# Reading a minibinder interface on a ricin B lectin domain

One leucine stands out at this site on a ricin B lectin domain-containing protein from Enterobacterales: it offers a binder both a nonpolar side chain to cover and a backbone to hydrogen-bond with. All structures here are computed, so every effect on binding is a prediction rather than a measurement.

Target sequence: MIGILKYAADKTLALGVSDQIKDAKAVLLRADSSLDKILWDLNTSTGVISLAASDGNLALAIKNKAIASGTDIVLQVTNQNEPTQKWDFASKPGFILSQANKSYVIDDDTRGGAGTRVQLYEFNGSIAQQWKFVPLDRISALASE

Starting minibinder, 93 residues: MKEAIREAKEAVKELIRQLEALPKKPGEVKAKVSEEAGEIVARLIRAYAKKHPGFEAFMTIEYKDGYAIIKARPSGIHFLRLILADVEEMEKQ

Structure prediction before any mutation:
């Protein structure tokens, strides 16, 4: 599935990266940011979430494989056999769970504006941990909605 | 006008087939088209580029020597599929 991940607490914001390189931090960006920074490919078969502009080569990962609250989410070279690069976006709708440990989810620690970092955090069910996937065909339609 | 829309549709299908056949890296594909059919495709691409900052990172188009020439990354295929759907909708007018 290809599209953007809007932040549920503020739908003007989306999951993105400022730089398309290994170790770049995942951050909140404006949902109208440059598409190459906010377009993701969610692979339901592998659980990999890759940056579309990287053509599958850079994926969301837990920094240093450190499964703990507050750990940065970063881009890494895609490895679909690495559990800390695998996510579950089906078991709890609206949440993005780590397959390495499903007690942890993708979170924003401050509910801040654009530029605030995205992190791994223990599941608590708050809006700060919720995301809305918007498919590319829904954000790109040229005909009136 | 309907003939140009059909030609544009077939050209986009051909561009998709070529892009699917390329290695997983940026590349160039092209389809022979009339100037009128090429303009239909170019207008759609310009509309996507206007709507989406950063669209050009996925693909660009040039019309040269009777060809619609697209330079695209592999992920640009998703936009070509949207363009095909748009042309198919135009054909149903």
């Amino acid at each position: 599935m290809i599209g953007i991940l809007k932040y549920a607490a503020d739908k003007t914001l989306a999951l993105g990266v400022s730089d398309q390189i290994k170790d770049a931090k995942a951050v909140l960006l404006r949902a109208d940011s440059s598409l190459d920074k906010i377009l993701w490919d969610l692979n339901t078969s592998t659980g990999v979430i890759s940056l579309a502009a990287s053509d599958g080569n850079l994926a969301l990962a837990i920094k240093n494989k450190a499964i703990a609250s507050g750990t940065d989410i970063v881009l890494q070279v895609t490895n679909q056999n690495e559990p800390t690069q695998k996510w579950d976006f089906a078991s709890k709708p609206g949440f993005i769970l780590s397959q390495a440990n499903k007690s942890y989810v993708i979170d924003d620690d401050t509910r801040g504006g654009a530029g605030t970092r995205v992190q791994l955090y223990e599941f608590n069910g708050s809006i700060a941990q919720q995301w809305k996937f918007v498919p590319l065909d829904r954000i790109s339609a040229l005909a009136s909605e | 006008m309907k003939e140009a829309i059909r030609e544009a549709k077939e050209a986009v299908k051909e561009l998709i087939r070529q892009l699917e056949a390329l290695p997983k890296k940026p590349g160039e594909v092209k389809a022979k088209v009339s100037e009128e059919a090429g303009e239909i495709v170019a207008r759609l691409i310009r509309a996507y580029a206007k709507k989406h900052p950063g669209f050009e990172a996925f693909m660009t188009i040039e019309y040269k020597d009777g060809y619609a020439i697209i330079k695209a990354r592999p992920s640009g295929i998703h936009f070509l599929r949207l363009i095909l759907a748009d042309v198919e909708e135009m054909e149903k007018q």

That leucine is target L35, and the binder surrounds it with H52, P53, F58 and F79. To one side, binder R73, P74 and S75 meet target D55. To the other, the binder's second and third helices reach the target's C-terminal stretch.

Each variant is made from, and compared with, the working design, meaning the best so far. Residues belong to the binder unless marked as the target's.

## The nonpolar patch and the second helix

What F58E+F79V does to predicted binding, relative to the starting design, is reduce it. Loop residue F58 originally lies against target L35, D36, L39, A52 and A53. Glutamate hydrogen-bonds to target S34 and the L35 backbone, but brings its negative charge near target D36. On the third helix, V79 no longer reaches target L35 or L136, and the binder docks differently. Lost packing and charge repulsion may both contribute.

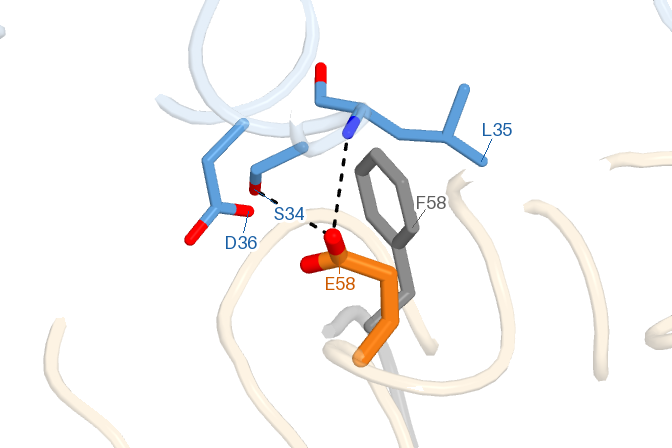
F58E beside target S34, L35 and D36, with the old binder laid onto the new pose (old side chain gray, new orange, target blue). Throughout, dashed lines are the polar contacts of just the one model drawn; a bond that most other predictions lack is treated as absent in the text.

The charge reversal E39K in the binder is predicted to strengthen binding to the target. This second-helix position makes no steady target contact with either side chain. F79 gains packing against target L39, but the contacts offer no direct explanation for the improvement. E39K enters the working design.

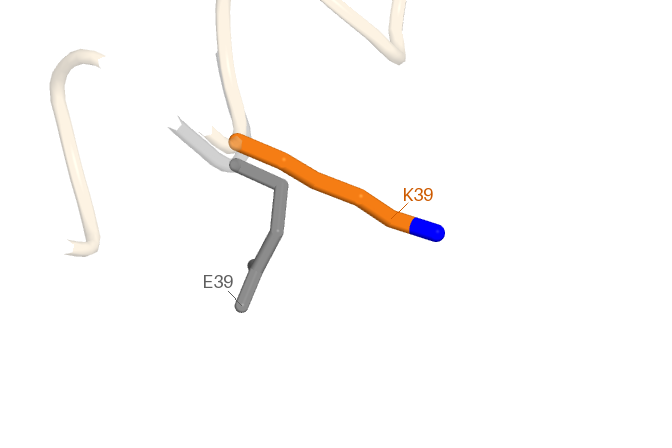
E39K, with no target residue near enough to draw.

## The loop over target L35 and its flanking helices

In the L44V+P53Y+P74Y+H78I variant, the modelled association is far weaker than in the working design. Y53 keeps the backbone hydrogen bond to target L35 and adds packing on target S33 and S34, while I78 reaches target L136. However, Y74 only grazes target D55, V44 loses a faint contact with target L142, and the binder shifts, giving up hydrogen bonds from K51 and H52. Proline restricts the backbone, so removing both may loosen the binding surface.

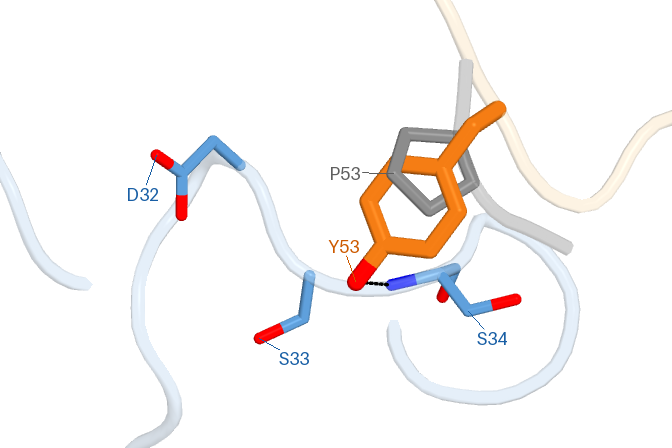
P53Y beside target D32, S33 and S34.

With K24R+H52M+S75L+F79G, the binder likely ranks far below the working design. No reliable bound arrangement emerges, so we can reason only from what is removed. K24 has no steady contact, but H52 hydrogen-bonds to target I139 and S140, S75 does so to target A52 and D55, and F79 covers target leucines. Methionine and leucine cannot reproduce those side-chain hydrogen bonds, and glycine leaves nothing to pack.

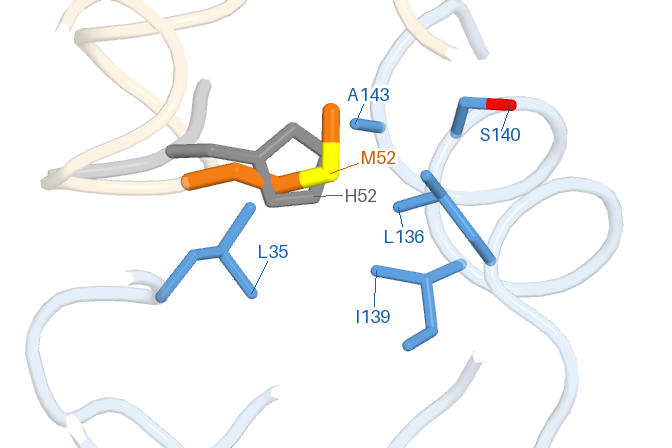
H52M among target L35, L136, I139, S140 and A143.

The predicted effect of Y48L+K51R+H78Q+I83L is to reduce binding sharply. On the second helix, L48 loses the tyrosine's contact with target S140 and L142, and R51 hydrogen-bonds to target S140 instead of the A141 backbone. Q78 still touches target I2, and position 83 stays out of contact. S75 also loses its backbone hydrogen bond to target D55. No single replacement can be blamed.

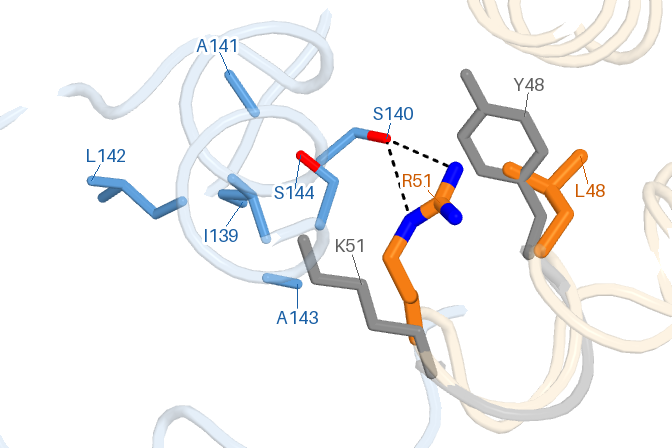
K51R and Y48L along target I139 through S144.

The pair L82K+Q93M in the binder is expected to weaken binding. Third-helix L82 rests on target L136 and D137, whereas lysine keeps only the aspartate contact and forms no salt bridge. Hydrogen bonds from K51 and H52 also disappear. Since terminal position 93 makes no steady contact, the loss of leucine at 82 is the likelier cause.

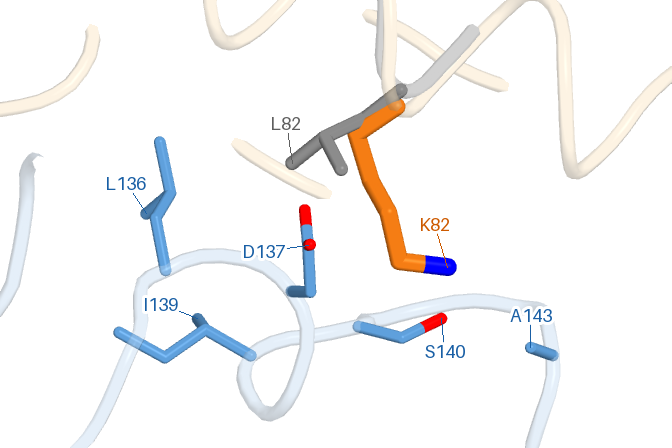
L82K near target L136, D137 and S140.

In the H52L+H78L variant, computed binding is weaker than in the working design. L52 lies against target L35, I139 and S140 but cannot make the histidine's hydrogen bonds, and L78 stays on target I2. K51, R73 and F79 each give up a contact as well. This pair alone cannot tell us which leucine is costly.

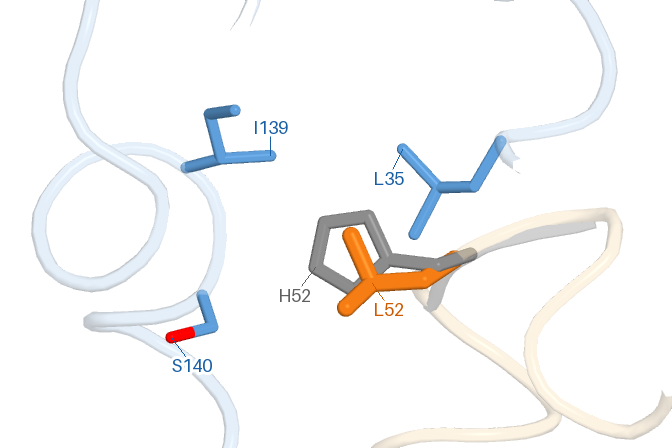
H52L against target L35, I139 and S140.

With K51T+F58L+S75R+F79I, the binder likely falls far below the working design, and it cannot be placed on the target with confidence. Both aromatic rings over target L35 become smaller aliphatic groups, and threonine shortens the side chain that reached target A141. Arginine might seem to suit target D55, but it may be too bulky for the place where serine hydrogen-bonds at close range.

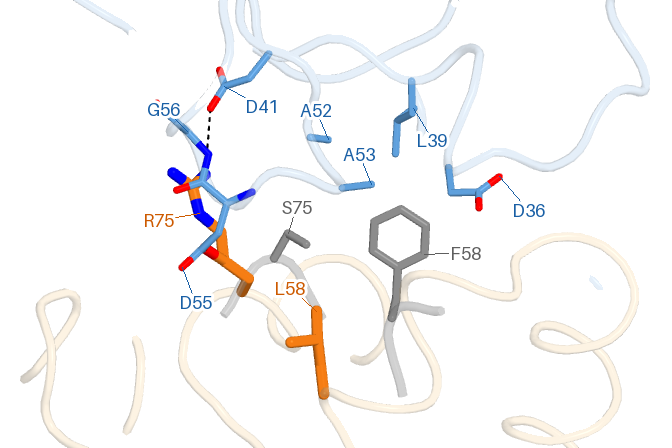
S75R and F58L near target D36, L39, A52, A53 and D55.

## The edge along target S140 and L142

What L44F+D86Q does to predicted binding is essentially nothing. Second-helix F44 packs against target L142, which leucine only brushes, while third-helix position 86 remains barely in touch with the same residue. F79 loses its contact with target L39. Extra packing at this edge brings no evident net gain, and neither replacement is kept.

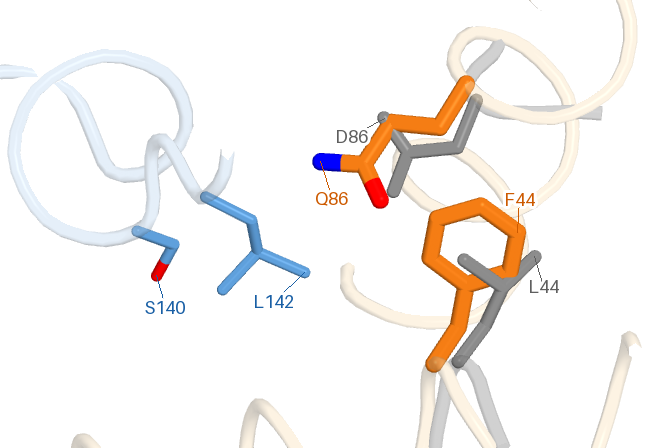
L44F and D86Q near target S140 and L142.

The loop replacement F55Y in the binder is predicted to weaken binding. Phenylalanine here has no steady target contact, whereas tyrosine touches target L35 and hydrogen-bonds to target S140. Meanwhile H52 loses its own bond to that serine, K51 its bond to target A141, and R73 its packing on target A53. The added hydroxyl may displace more than it contributes, so judge a new contact together with its neighbours.

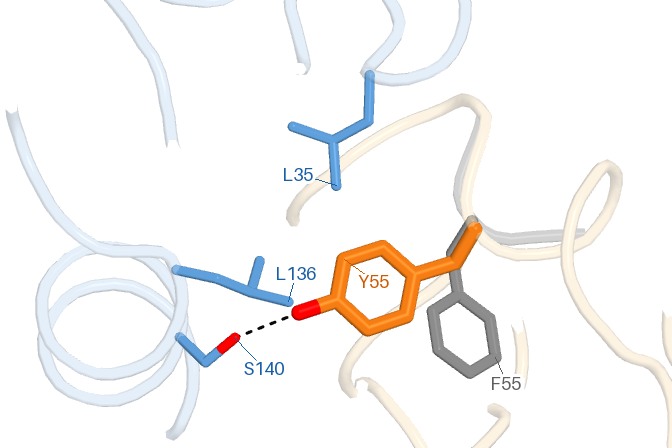
F55Y among target L35, L136 and S140.

## From target D55 across the nonpolar patch

In the L44I+R73A+H78V+Q93H variant, modelled binding is far weaker than in the working design. Alanine removes the R73 salt bridge to target D55 and its hydrogen bond to the target A53 backbone. I44 touches target L142, V78 stays on target I2, and H93 remains out of contact. The binder shifts, gaining a salt bridge from D86 to target R138 but losing hydrogen bonds from K51 and H52. A long side chain at 73 may help hold the binder in register.

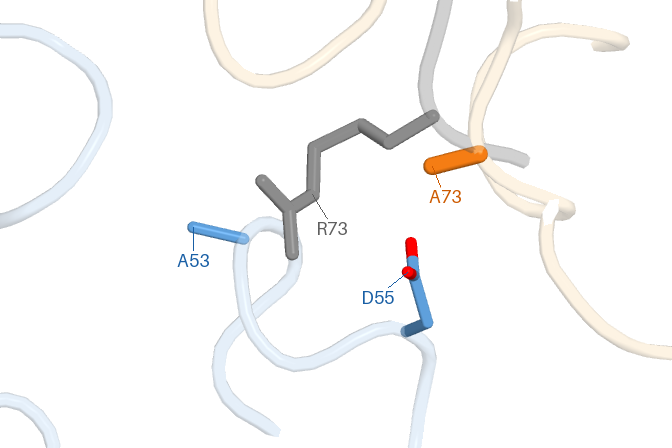
R73A beside target A53 and D55.

With K51R+A57E+F58L+F79S, the binder likely ranks far below the working design, and no dependable complex is predicted. R51 alters the partner of target A141, but the other changes look more disruptive. A57 sits against target D36, where glutamate would bring like charges together, and both phenylalanines on the nonpolar patch are gone.

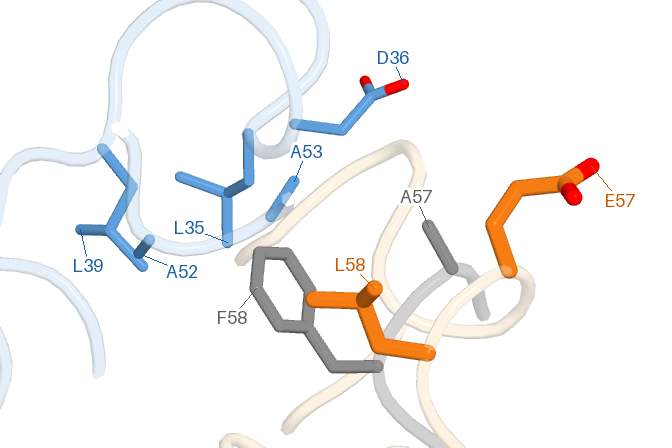
F58L and A57E laid onto the earlier design's pose, near target L35, D36, L39, A52 and A53.

What H78L alone does to computed binding is reduce it. This third-helix leucine retains contact with target I2 and adds target L136, yet K51 and H52 lose their hydrogen bonds to target A141 and S140. Histidine may position the binder better despite touching less. H78L could therefore account for the earlier decline with H52L+H78L.

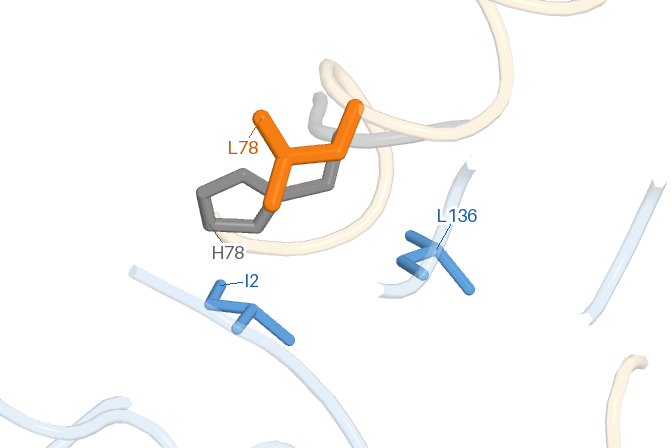
H78L beside target I2 and L136.

The combination Y48L+H52I+P53K+S75D in the binder is predicted to weaken binding greatly, leaving its placement uncertain. It removes the tyrosine and histidine that meet target S140, along with the proline whose backbone pairs with target L35. It also puts an aspartate where serine hydrogen-bonds to target D55, which plausibly turns attraction into repulsion.

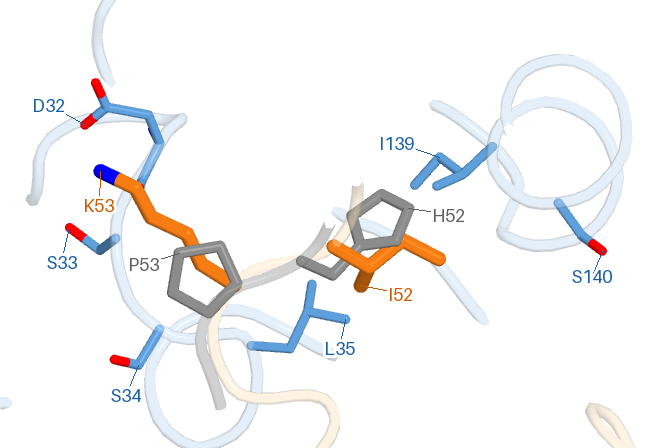
P53K and H52I near target D32 through L35, I139 and S140.

In the F58V variant, the predicted hold on the target is far weaker than in the working design, with no trustworthy docking. Here the effect belongs to one position. Valine is nonpolar but short and branched, and probably cannot span the surface that phenylalanine covers, from target L35 and L39 to target A52 and A53. Hydrophobicity alone does not seem to suffice.

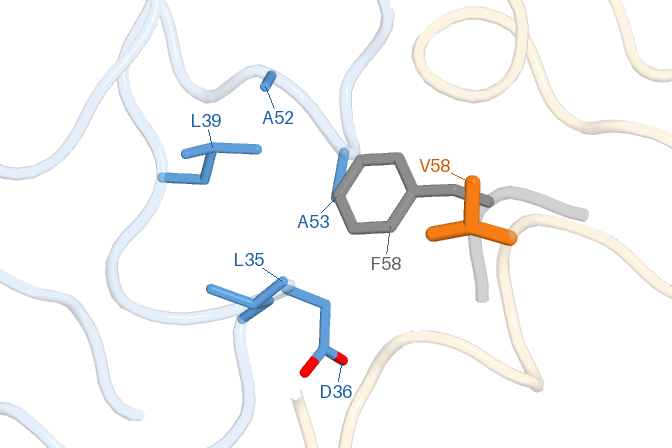
F58V laid onto the earlier design's pose, with target L35, D36, L39, A52 and A53.

## The target's C-terminal stretch and the D55 flank

With H52L+R73K, the binder likely ranks above the working design. L52 exchanges hydrogen bonding for a nonpolar fit against target L35, I139 and S140. K73 preserves the hydrogen bond to the target A53 backbone, though the salt bridge to target D55 goes, as does the K51 bond to target A141. Leucine may suit its largely nonpolar surroundings, but neither replacement is tested alone. Both join E39K in the working design.

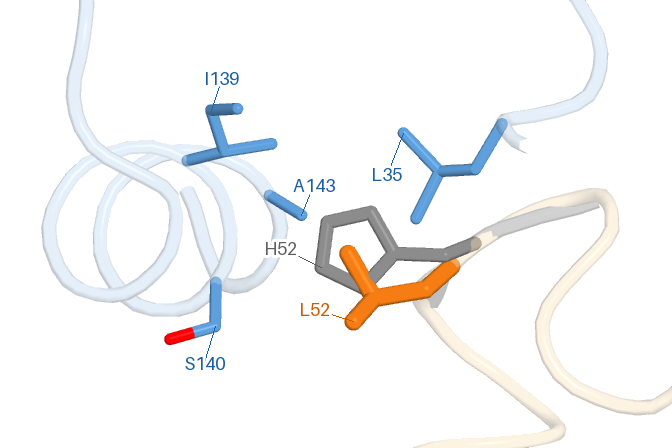
H52L among target L35, I139, S140 and A143.

The expected effect of L52T+F79S is to reduce binding severely, and the bound arrangement becomes unreliable. L52 and F79 both cover target L35, and between them also reach target L39, L136 and I139. Small hydroxyl-bearing side chains would probably leave much of that nonpolar surface uncovered.

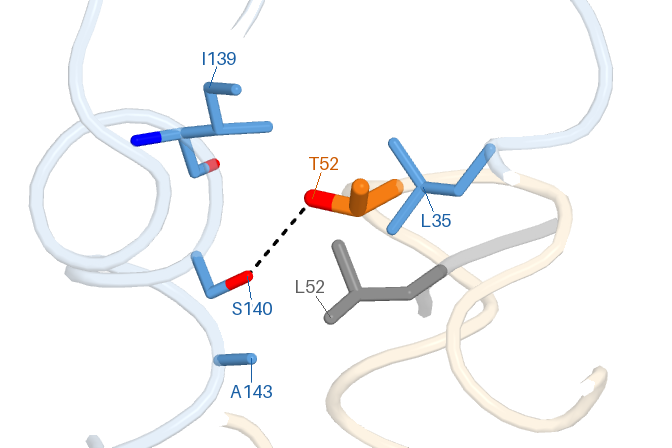
L52T near target L35, I139, S140 and A143.

The set K24H+K51Y+P74L+L82Y in the binder is predicted to weaken binding drastically, with no convincing placement on the target. In the working design, K24 now hydrogen-bonds to the backbone of target D55, P74 rests on that aspartate, K51 touches target A143, and L82 meets target L136 and D137. Bulkier side chains may crowd both flanks, although their effects cannot be separated.

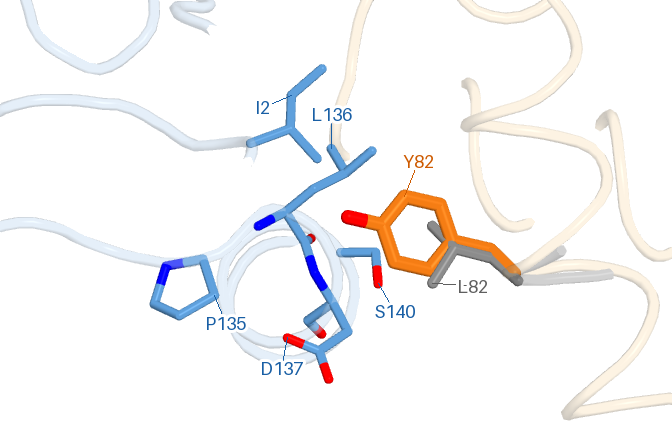
L82Y laid onto the earlier design's pose, near target I2, P135, L136, D137 and S140.

In the L22R+Y48Q+K51N+A68V variant, computed binding is stronger than in the working design. Q48 hydrogen-bonds to target S140, which tyrosine only lay against, and the shorter N51 keeps contact with target A143. L82 gains packing on target S140. Loop position 22 and strand position 68 have no steady target contact before or after. An amide is a natural partner for serine, but its share of the gain is not isolated. All four replacements are kept.

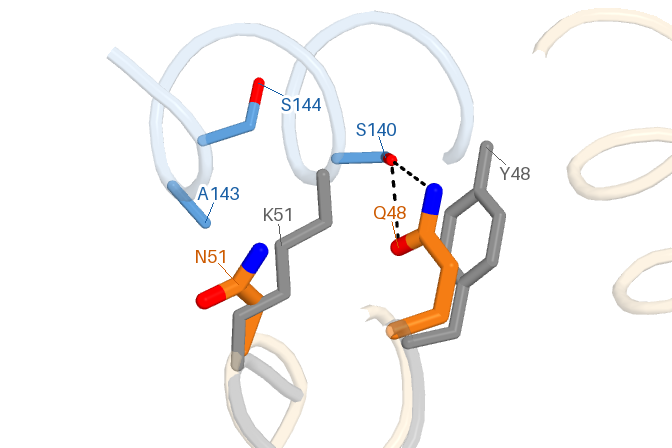
K51N and Y48Q beside target S140, A143 and S144.

## The whole interface

The best design overall carries L22R+E39K+Y48Q+K51N+H52L+A68V+R73K. It is predicted to bind far better than the starting design, and its interface is modelled with confidence.

Final sequence: MKEAIREAKEAVKELIRQLEARPKKPGEVKAKVSEEAGKIVARLIRAQAKNLPGFEAFMTIEYKDGYVIIKAKPSGIHFLRLILADVEEMEKQ

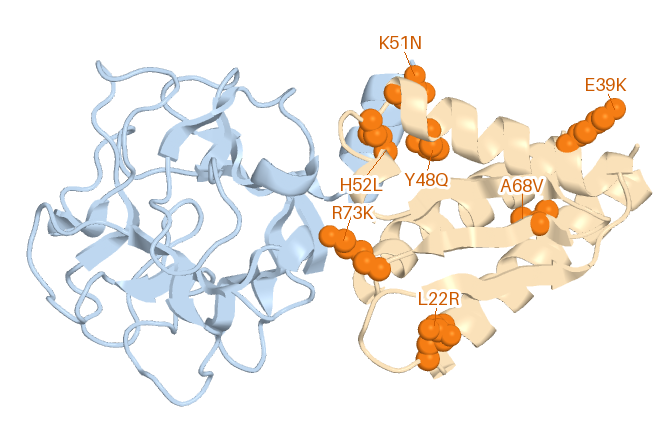
The final complex, with the target pale blue, the binder pale orange and side chains that differ from the start as orange spheres.

The predictions favor broad nonpolar cover over target L35, L39, L136 and I139, supplied by binder F58, F79, L52 and L82. The case for a large ring is clearest at 58. Every variant replacing F79 also fares worse, though always alongside other changes.

Around that core, they favor well-placed polar groups: a small serine at 75 for target A52 and D55, a long hydrogen-bond donor at 73 for the target A53 backbone, and histidine over leucine at 78 beside target I2. Amides at 48 and 51 suit target S140 and A143 in the combination tried, and the prolines at 53 and 74 appear worth keeping.

The predictions argue against shrinking the central phenylalanines or adding a hydroxyl at 55. More tentatively, they disfavor a charge at 82 and acids at 57, 58 or 75, where the binder faces target D36 and D55.